User: The target is the bacterial acetyltransferase YpeA, possibly just one domain of it: MSKVSTTDGVQASEPAVIDEIRDADVEHVVALWETCGLARPWNDPHRDVDDARRNPTSTVLVAREQDAVVGTVLAGYEGHRGWLYYVAVAPDRQGTGLGRRLVAAAEDWLRGAGAHKVRLMVRTTNTGVLGFYASLGYADAECTVLGRDLSR

The starting binder is this nanobody: QVQLQESGGGLVQPGGSLRLSCAASGFTFSDFWMSWVRQAPGEGREWVSSISGYAYLIYYADSVKGRFTIARDNVKNTLYLLMDSLKSDDTAVYYCARQRLRRSEPDSWGQGTQVTVSS

The predicted pose of the binder on its target:
């Protein structure tokens, strides 16, 4: 018996299943990123998915409830650090522990890839998520992030 | 030195159950994906199931979904495969394998344990 039903007239629901992204998930993942405000005009989310899937030390993990994509995390290991990107939970699933499960699954994946430390970036205007990551053991890395566009 | 030792194989009737174990030593067990791979007589190796270091990610071949359960005990450094509803097609030598990533080639193998399902 792989499923359990209650007898009180309340049907047991299955928890979200976390798995690597499939082709059928891609449009749902991009839509979730747009809903969560993670899609930026200077980044192509379809290309971001394709690149993460092509690189052997990166992946996109998805959480599914009955075929609906309700969460994501993109994890990558560049040979020095693990990195998390696109940590997204559907608005109606926030506060349910799903984000913690997604981050834990990504960390698990990154350990296998060889990472001993993992990092992420939080926009300075998004202080609301700092408590969440602190509860998972993340701390300020005491770094300033500087960037340059190499497409020019 | 990496060591993987399987046990728990045997002869069982169709519909029966077995639990395989794989004792691991010589490495940090929880850092690695672990897999079960089987080989029937005269056949190539067939991937059966994989589990991430902390069991957050678990995968099964379509041929065994719903019948087999992979698990690990990171305190005892032991990998398990619980096999239910066994069929004659499940007859094979079952190998425990270690790998860095689910889709990479395993880098260490056990010696295997024979499972025979006789009708």
């Amino acid at each position: 018996m792989s499923k359990v039903s209650t007898t009180d007239g309340v049907q047991a629901s299955e928890p979200a299943v976390i798995d690597e992204i499939r082709d059928a998930d891609v449009e749902h993942v991009v839509a979730l990123w747009e809903t969560c405000g993670l899609a930026r005009p200077w980044n192509d989310p379809h290309r971001d998915v394709d690149d993460a899937r092509r690189n052997p030390t990166s992946t996109v993990l998805v959480a599914r409830e009955q075929d609906a994509v309700v969460g994501t995390v993109l994890a990558g290991y560049e040979g020095h650090r693990g990195w998390l990107y696109y940590v997204a939970v559907a608005p109606d699933r926030q506060g349910t522990g799903l984000g913690r499960r997604l981050v834990a699954a990504a960390e698990d994946w990154l350990r296998g890839a060889g990472a001993h430390k993992v990092r992420l970036m939080v926009r300075t205007t998004n202080t609301g998520v700092l408590g969440f990551y602190a509860s998972l053991g993340y701390a300020d890395a005491e770094c300033t992030v500087l960037g340059r566009d190499l497409s020019r | 030195q990496v060591q993987l030792q399987e046990s728990g194989g045997g002869l069982v009737q169709p519909g029966g159950s077995l639990r395989l174990s794989c004792a691991a030593s010589g490495f940090t067990f929880s850092d690695f994906w672990m897999s079960w791979v089987r080989q029937a007589p005269g056949e190539g190796r067939e991937w059966v199931s994989s589990i991430s270091g902390y069991a957050y990610l678990i995968y099964y071949a379509d041929s065994v979904k719903g019948r087999f359960t992979i698990a690990r005990d990171n305190v005892k450094n032991t990998l398990y495969l619980l096999m239910d509803s066994l069929k004659s097609d499940d007859t094979a030598v079952y190998y425990c394998a270690r790998q860095r990533l689910r889709r990479s080639e395993p880098d260490s193998w056990g010696q295997g344990t024979q499972v025979t399902v006789s009708s």

Where do they meet?

Model: The structures and outcomes here are all computed predictions, with nothing measured in an experiment. Numbering runs sequentially along each chain, without an antibody scheme, and residues are the binder's unless I assign them to the target.

CDR2 lies against a target helix, where the Ser52 side chain and the backbone of residues 53 to 56 hydrogen-bond to target Asp108. Tyr56 rests on target Ala104 and Ala105, and Leu57 on a hydrophobic patch of target Ile18, Leu61 and Trp109. On a nearby strand, Tyr59 meets target Asp19, while Arg102 and Arg103 of CDR3 form salt bridges with target Glu20.

User: What does S52R/R100A do in the first trial?

Model: It is a large predicted loss, so the starting design remains the current lead. The variant cannot be placed reliably. Arg100 only grazes the target, so crowding where the small Ser52 meets target Asp108 is a plausible cause, though neither substitution is isolated.

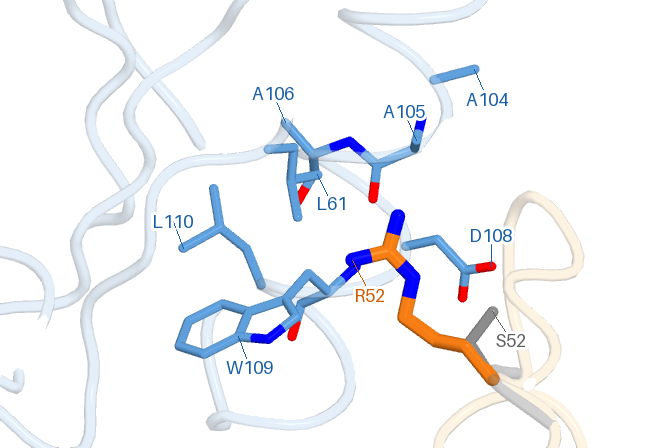
S52R overlaid on the earlier pose, with the old side chain gray, the new one orange, and target residues including Asp108 and Trp109 blue. These views use one predicted model apiece and draw its polar contacts as dashes; only those that persist from model to model count as bonds in the text.

User: And L101G/E105L, in CDR3?

Model: The pair is predicted to be beneficial and is carried forward. Leu101 lies against target Trp109 and Ala113, whereas glycine only brushes target Gly112. Position 105 has no lasting contact either way. The binder shifts, bringing Leu57 onto target Ala105 and bonding Arg103 to the backbone of target Asn55, while Gly53 and Tyr59 each lose a hydrogen bond. Glycine may let the loop settle, but either substitution could be responsible.

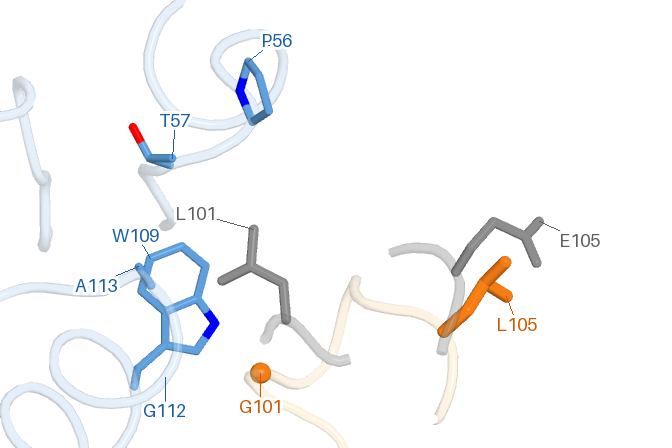
L101G/E105L with target Trp109, Gly112 and Ala113.

User: What about Y54F, in CDR2?

Model: Predicted binding is essentially unchanged, and tyrosine stays. Both rings lie against target Asp108 and Arg111 with the same backbone hydrogen bond, suggesting that the hydroxyl adds little. Hydrogen bonds from Ala55, Tyr59 and Arg103 drop out at no evident cost.

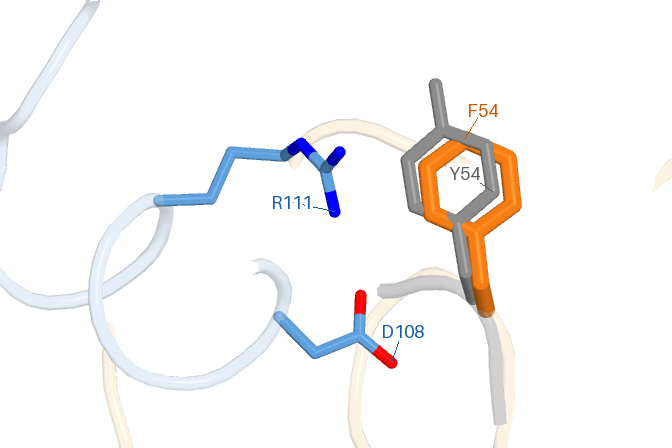
Y54F beside target Asp108 and Arg111.

User: How does W33K/Y56G fare?

Model: It is expected to hurt badly and is dropped. No dependable pose emerges. Trp33 in CDR1 only skims the target, while Tyr56 covers target Ala104, Ala105 and Asp108. Glycine cannot supply that cover, which may matter more than the added lysine.

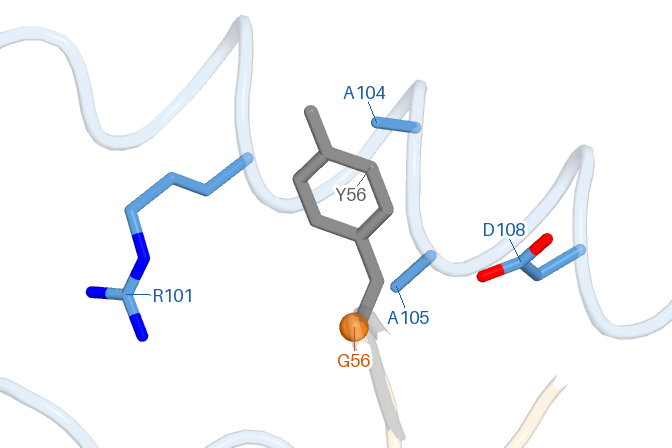
Y56G overlaid on the earlier pose, near target Ala104, Ala105 and Asp108.

User: What happens with S30Y, in CDR1?

Model: It is predicted to be neutral and is not kept. Either side chain scarcely reaches target Arg111, so the position seems peripheral. Elsewhere, Gly101 gains a backbone hydrogen bond to target Gly112 and Tyr59 loses its bond to target Asp19.

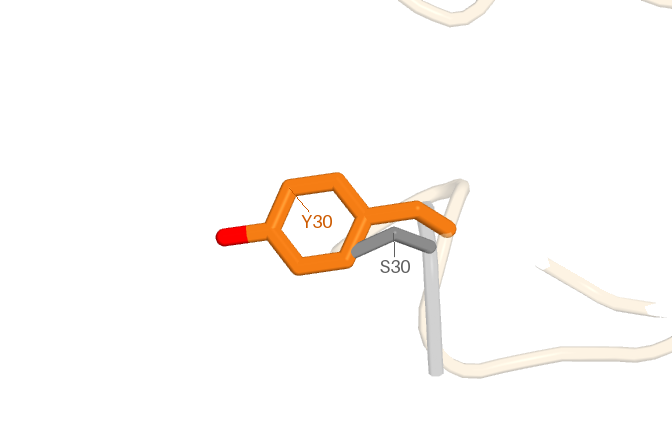
S30Y, with no target residue near enough to draw.

User: And Y54N/Y59R?

Model: This is a poorer predicted binder, so the current lead stands. Asn54 adds a hydrogen bond to target Asp108 but gives up the ring's packing. Arg59 still touches target Asp19, without tyrosine's hydrogen bond. The pose also shifts and Ala55 loses its backbone bond, so the cost could have several sources.

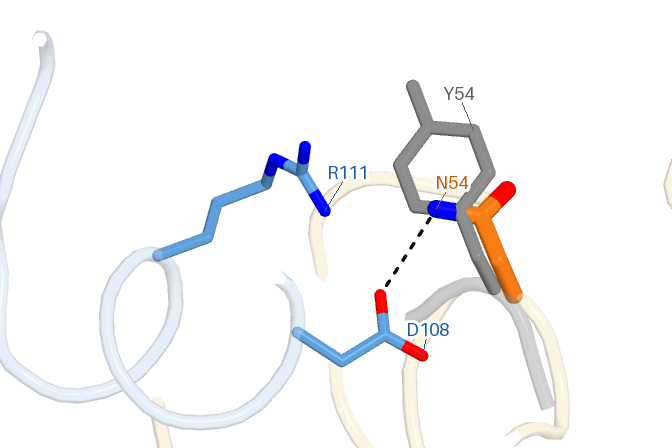
Y54N beside target Asp108 and Arg111.

User: What does Y54R do alone?

Model: It gives a predicted gain and joins the current lead. In place of ring packing, Arg54 forms salt bridges with target Glu107 and Asp108 and a hydrogen bond to the backbone of target Ala104. A long, positive side chain seems to suit this acidic stretch of helix. As the binder shifts, Trp33 meets target Trp109, while Ala55, Tyr56 and Tyr59 lose hydrogen bonds.

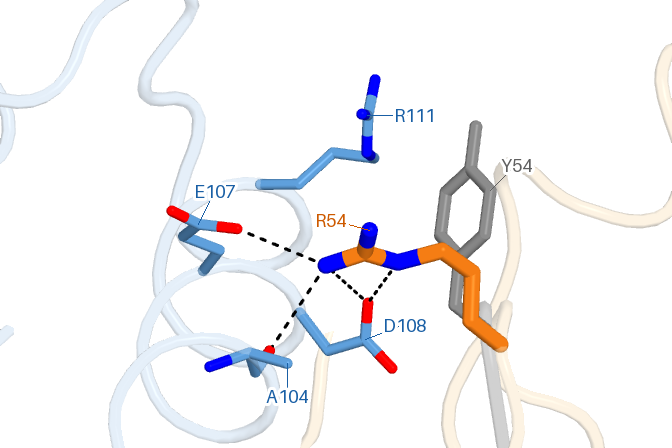
Y54R among target Ala104, Glu107, Asp108 and Arg111.

User: How about A55G/Y56R?

Model: Predicted binding is sharply reduced, and the pair is set aside. No convincing arrangement is found. Ala55 makes little contact, but glycine could loosen the loop, and arginine may be a poor replacement for the Tyr56 ring over target Ala104 and Ala105.

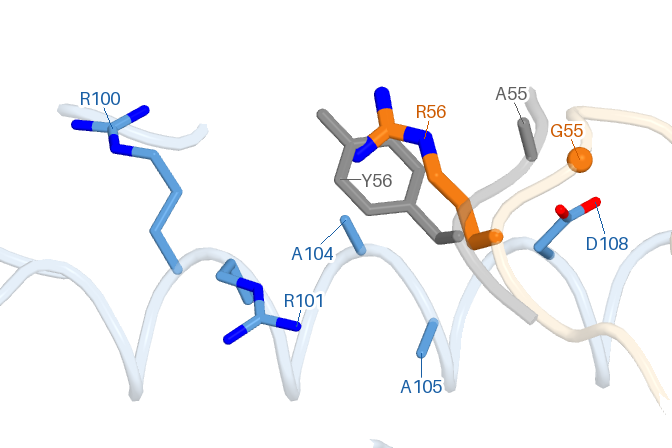
A55G/Y56R near target Arg101, Ala104, Ala105 and Asp108.

User: What comes of S52Y/L57V?

Model: It is predicted to be strongly deleterious and is discarded. With no reliable pose, the reasons are inferred: tyrosine may not fit where Ser52 bonds to target Asp108, and valine may fall short of the hydrophobic patch that Leu57 reaches.

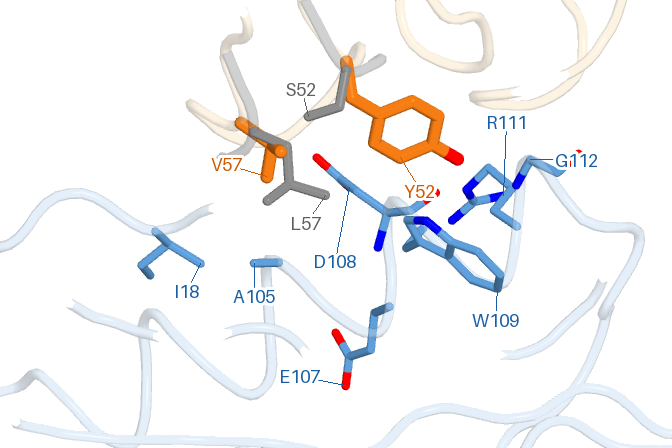
S52Y/L57V overlaid on the earlier pose, with target Ile18, Asp108 and Trp109.

User: And the trial of Y59R/R103V?

Model: The predicted loss is large, leaving the current lead in place. Arg103 pairs with target Glu20, lies against target Trp109 and bonds to the target backbone at Asn55, Pro56 and Ser58. Valine merely grazes target Pro56. In the shifted pose, position 59 trades contact with target Asp19 for a salt bridge to target Glu20, which apparently cannot make up for that network.

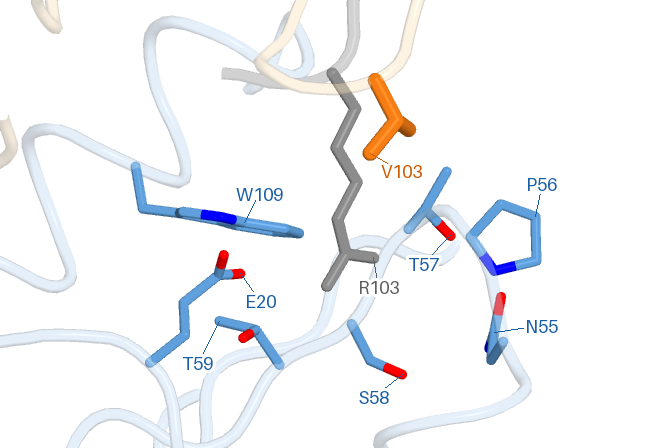
R103V with target Glu20, Asn55, Pro56, Ser58 and Trp109.

User: What about R54N/G101E?

Model: This is a far poorer predicted binder and is not retained. Its placement is uncertain. Asparagine cannot form the salt bridges of Arg54, and glutamate adds bulk and charge where Gly101 approaches target Gly112. Either could be the problem.

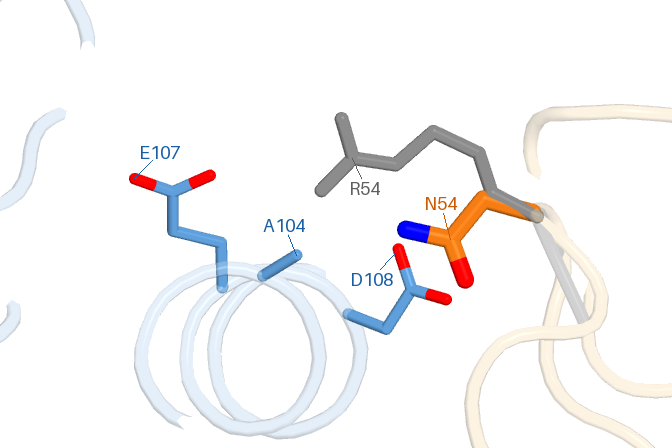
R54N overlaid on the earlier pose, near target Ala104, Glu107 and Asp108.

User: How does L57F/S104G do?

Model: Predicted binding is improved, making this the current lead. Phe57 keeps leucine's contacts with target Leu61, Ala105 and Trp109, though not Ile18, and Gly104 gives up serine's faint touch on target Gly112. The backbones of Gly53 and Tyr56 regain their bonds to target Asp108. Arg54 now lies against target Arg111 and loses its bond to target Ala104, while Trp33 and Ser52 lose some packing. The larger ring may seat CDR2 better, but the glycine could also contribute.

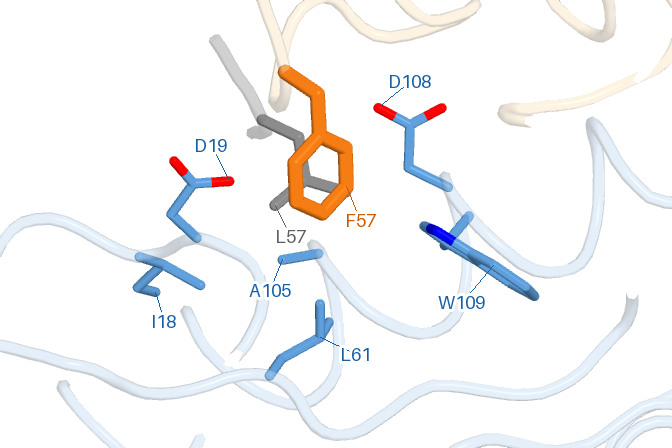
L57F with target Ile18, Leu61, Ala105 and Trp109.

User: What does Y59F do?

Model: It is expected to hurt, so tyrosine stays. In the current lead, Tyr59 again hydrogen-bonds to target Asp19 as well as resting on it, whereas phenylalanine hardly reaches it. Only the hydroxyl is removed, which suggests that this bond is useful.

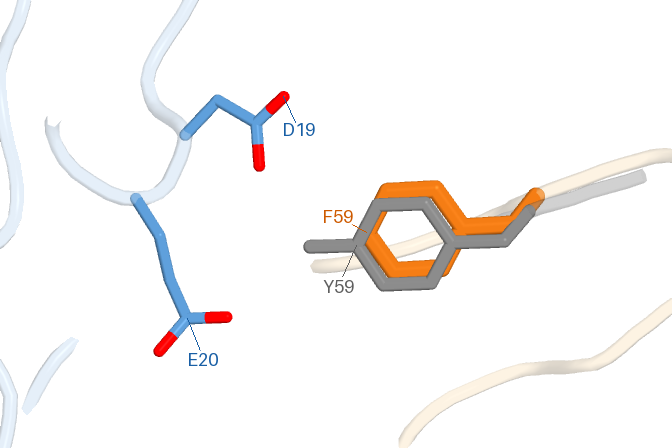
Y59F beside target Asp19 and Glu20.

User: And S52N/Y56E?

Model: That is a large predicted loss, and neither is adopted. The binder has no well-defined position. Asparagine may disturb the serine's close fit with target Asp108, while glutamate replaces the Tyr56 ring with a negative charge near that same acid.

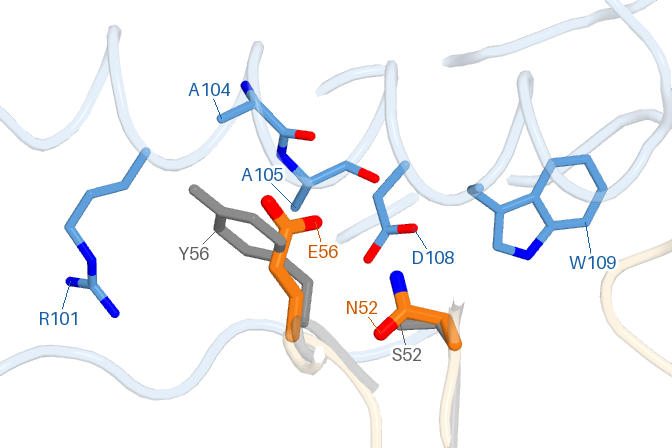
S52N/Y56E overlaid on the earlier pose, with target Ala104, Ala105 and Asp108.

User: What about G53A/Y56E?

Model: Predicted binding is greatly reduced, and the current lead holds. The contacts do not explain it: both positions keep their backbone bonds to target Asp108, and Glu56 touches the same residues as tyrosine. Charge repulsion or strain from replacing glycine is possible.

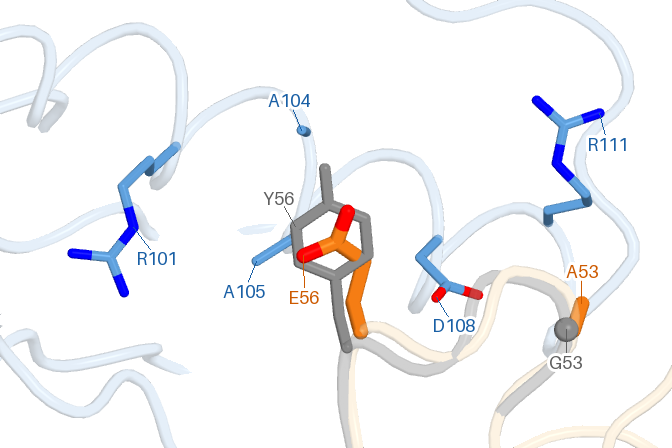
G53A/Y56E near target Ala104, Ala105, Asp108 and Arg111.

User: How does Y56K/R102Y turn out?

Model: It is predicted to be highly deleterious and is left behind. There is no trustworthy pose to inspect. Lysine removes the ring lying on the target helix, and tyrosine cannot reproduce the salt bridge from Arg102 to target Glu20, so both loops may suffer.

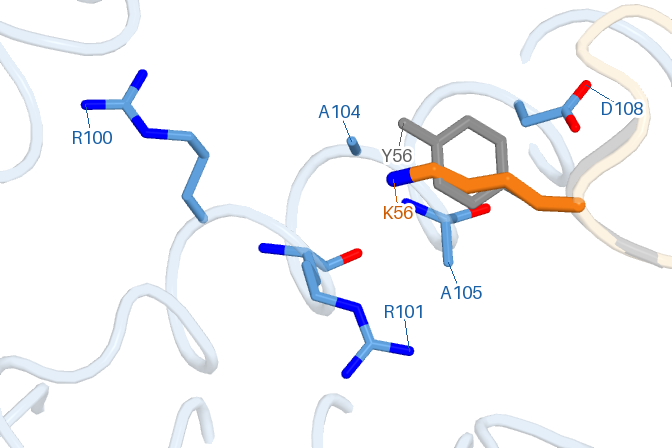
Y56K overlaid on the earlier pose, near target Arg101, Ala104 and Asp108.

User: What happens with R100G/R103S?

Model: The pair is expected to hurt greatly and is not kept. Position 100 makes only slight contact before and after, but Ser103 loses arginine's hold on target Glu20, Pro56 and Ser58, the likelier cause. The binder moves, and Gly53 and Tyr56 lose their bonds to target Asp108. New contacts, including a salt bridge from Asp31 to target Arg111, do not appear to compensate.

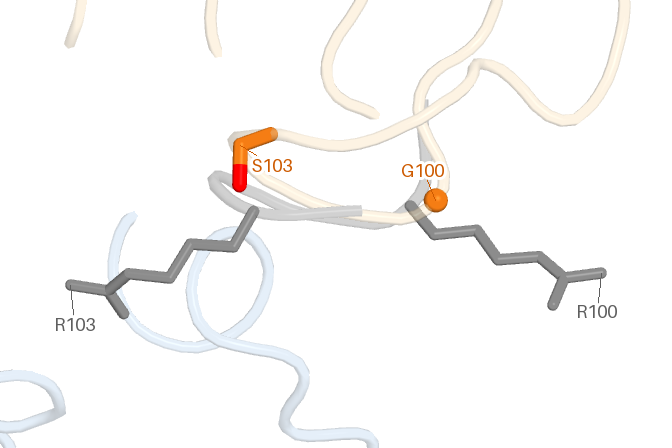
R100G/R103S with the old binder overlaid on the new pose and no target residue near enough to draw.

User: And F57P?

Model: It makes a much poorer predicted binder, so Phe57 stays. No credible pose is found. Proline removes the aromatic ring that contacts target Leu61, Ala105 and Trp109, and its constrained backbone may also distort CDR2.

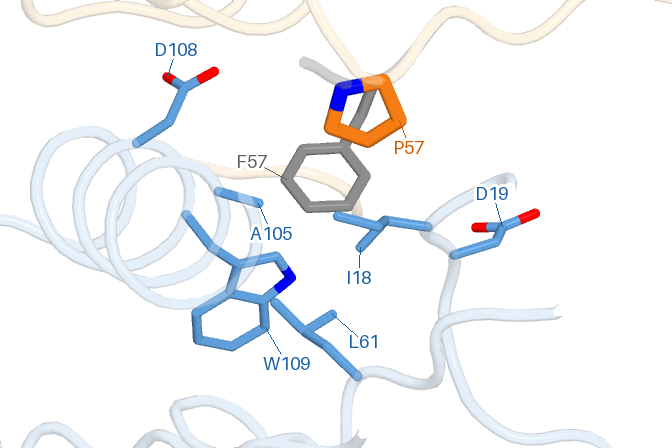
F57P overlaid on the earlier pose, with target Leu61, Ala105 and Trp109.

User: Which design is best overall?

Model: The one carrying Y54R/L57F/L101G/S104G/E105L, a far better predicted binder than the start, with a confidently modelled interface. Its sequence is: QVQLQESGGGLVQPGGSLRLSCAASGFTFSDFWMSWVRQAPGEGREWVSSISGRAYFIYYADSVKGRFTIARDNVKNTLYLLMDSLKSDDTAVYYCARQRGRRGLPDSWGQGTQVTVSS

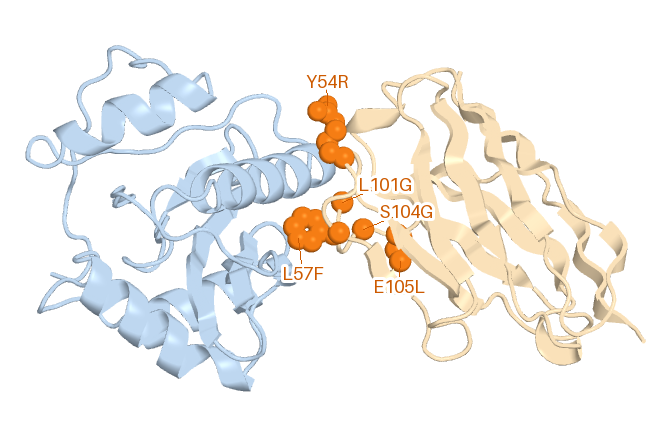
The whole final complex, with the target pale blue, the binder pale orange and the side chains that differ from the start as orange spheres.

User: What does this target want from a binder?

Model: The predictions favor a CDR2 that surrounds target Asp108 with hydrogen bonds, using a small Ser52 and the backbones of Gly53, Arg54 and Tyr56. Arginine does best of the residues tried at 54, although its salt bridges are absent from the final model, where it sits near the like charge of target Arg111. Tyrosine at 56 covers the helix, a large hydrophobic side chain at 57 meets target Leu61 and Trp109, and the Tyr59 hydroxyl reaches target Asp19.

In CDR3, they favor arginines at 102 and 103 for target Glu20, with Arg103 also bonding to the target backbone. Gly101 sits against target Gly112, but like Gly104 and Leu105 it is never tested alone.

They disfavor proline at 57 and losing the hydroxyl at 59. On the less certain evidence of paired substitutions, they also argue against enlarging Ser52, putting glycine or a charge at 56, and replacing Arg102 or Arg103.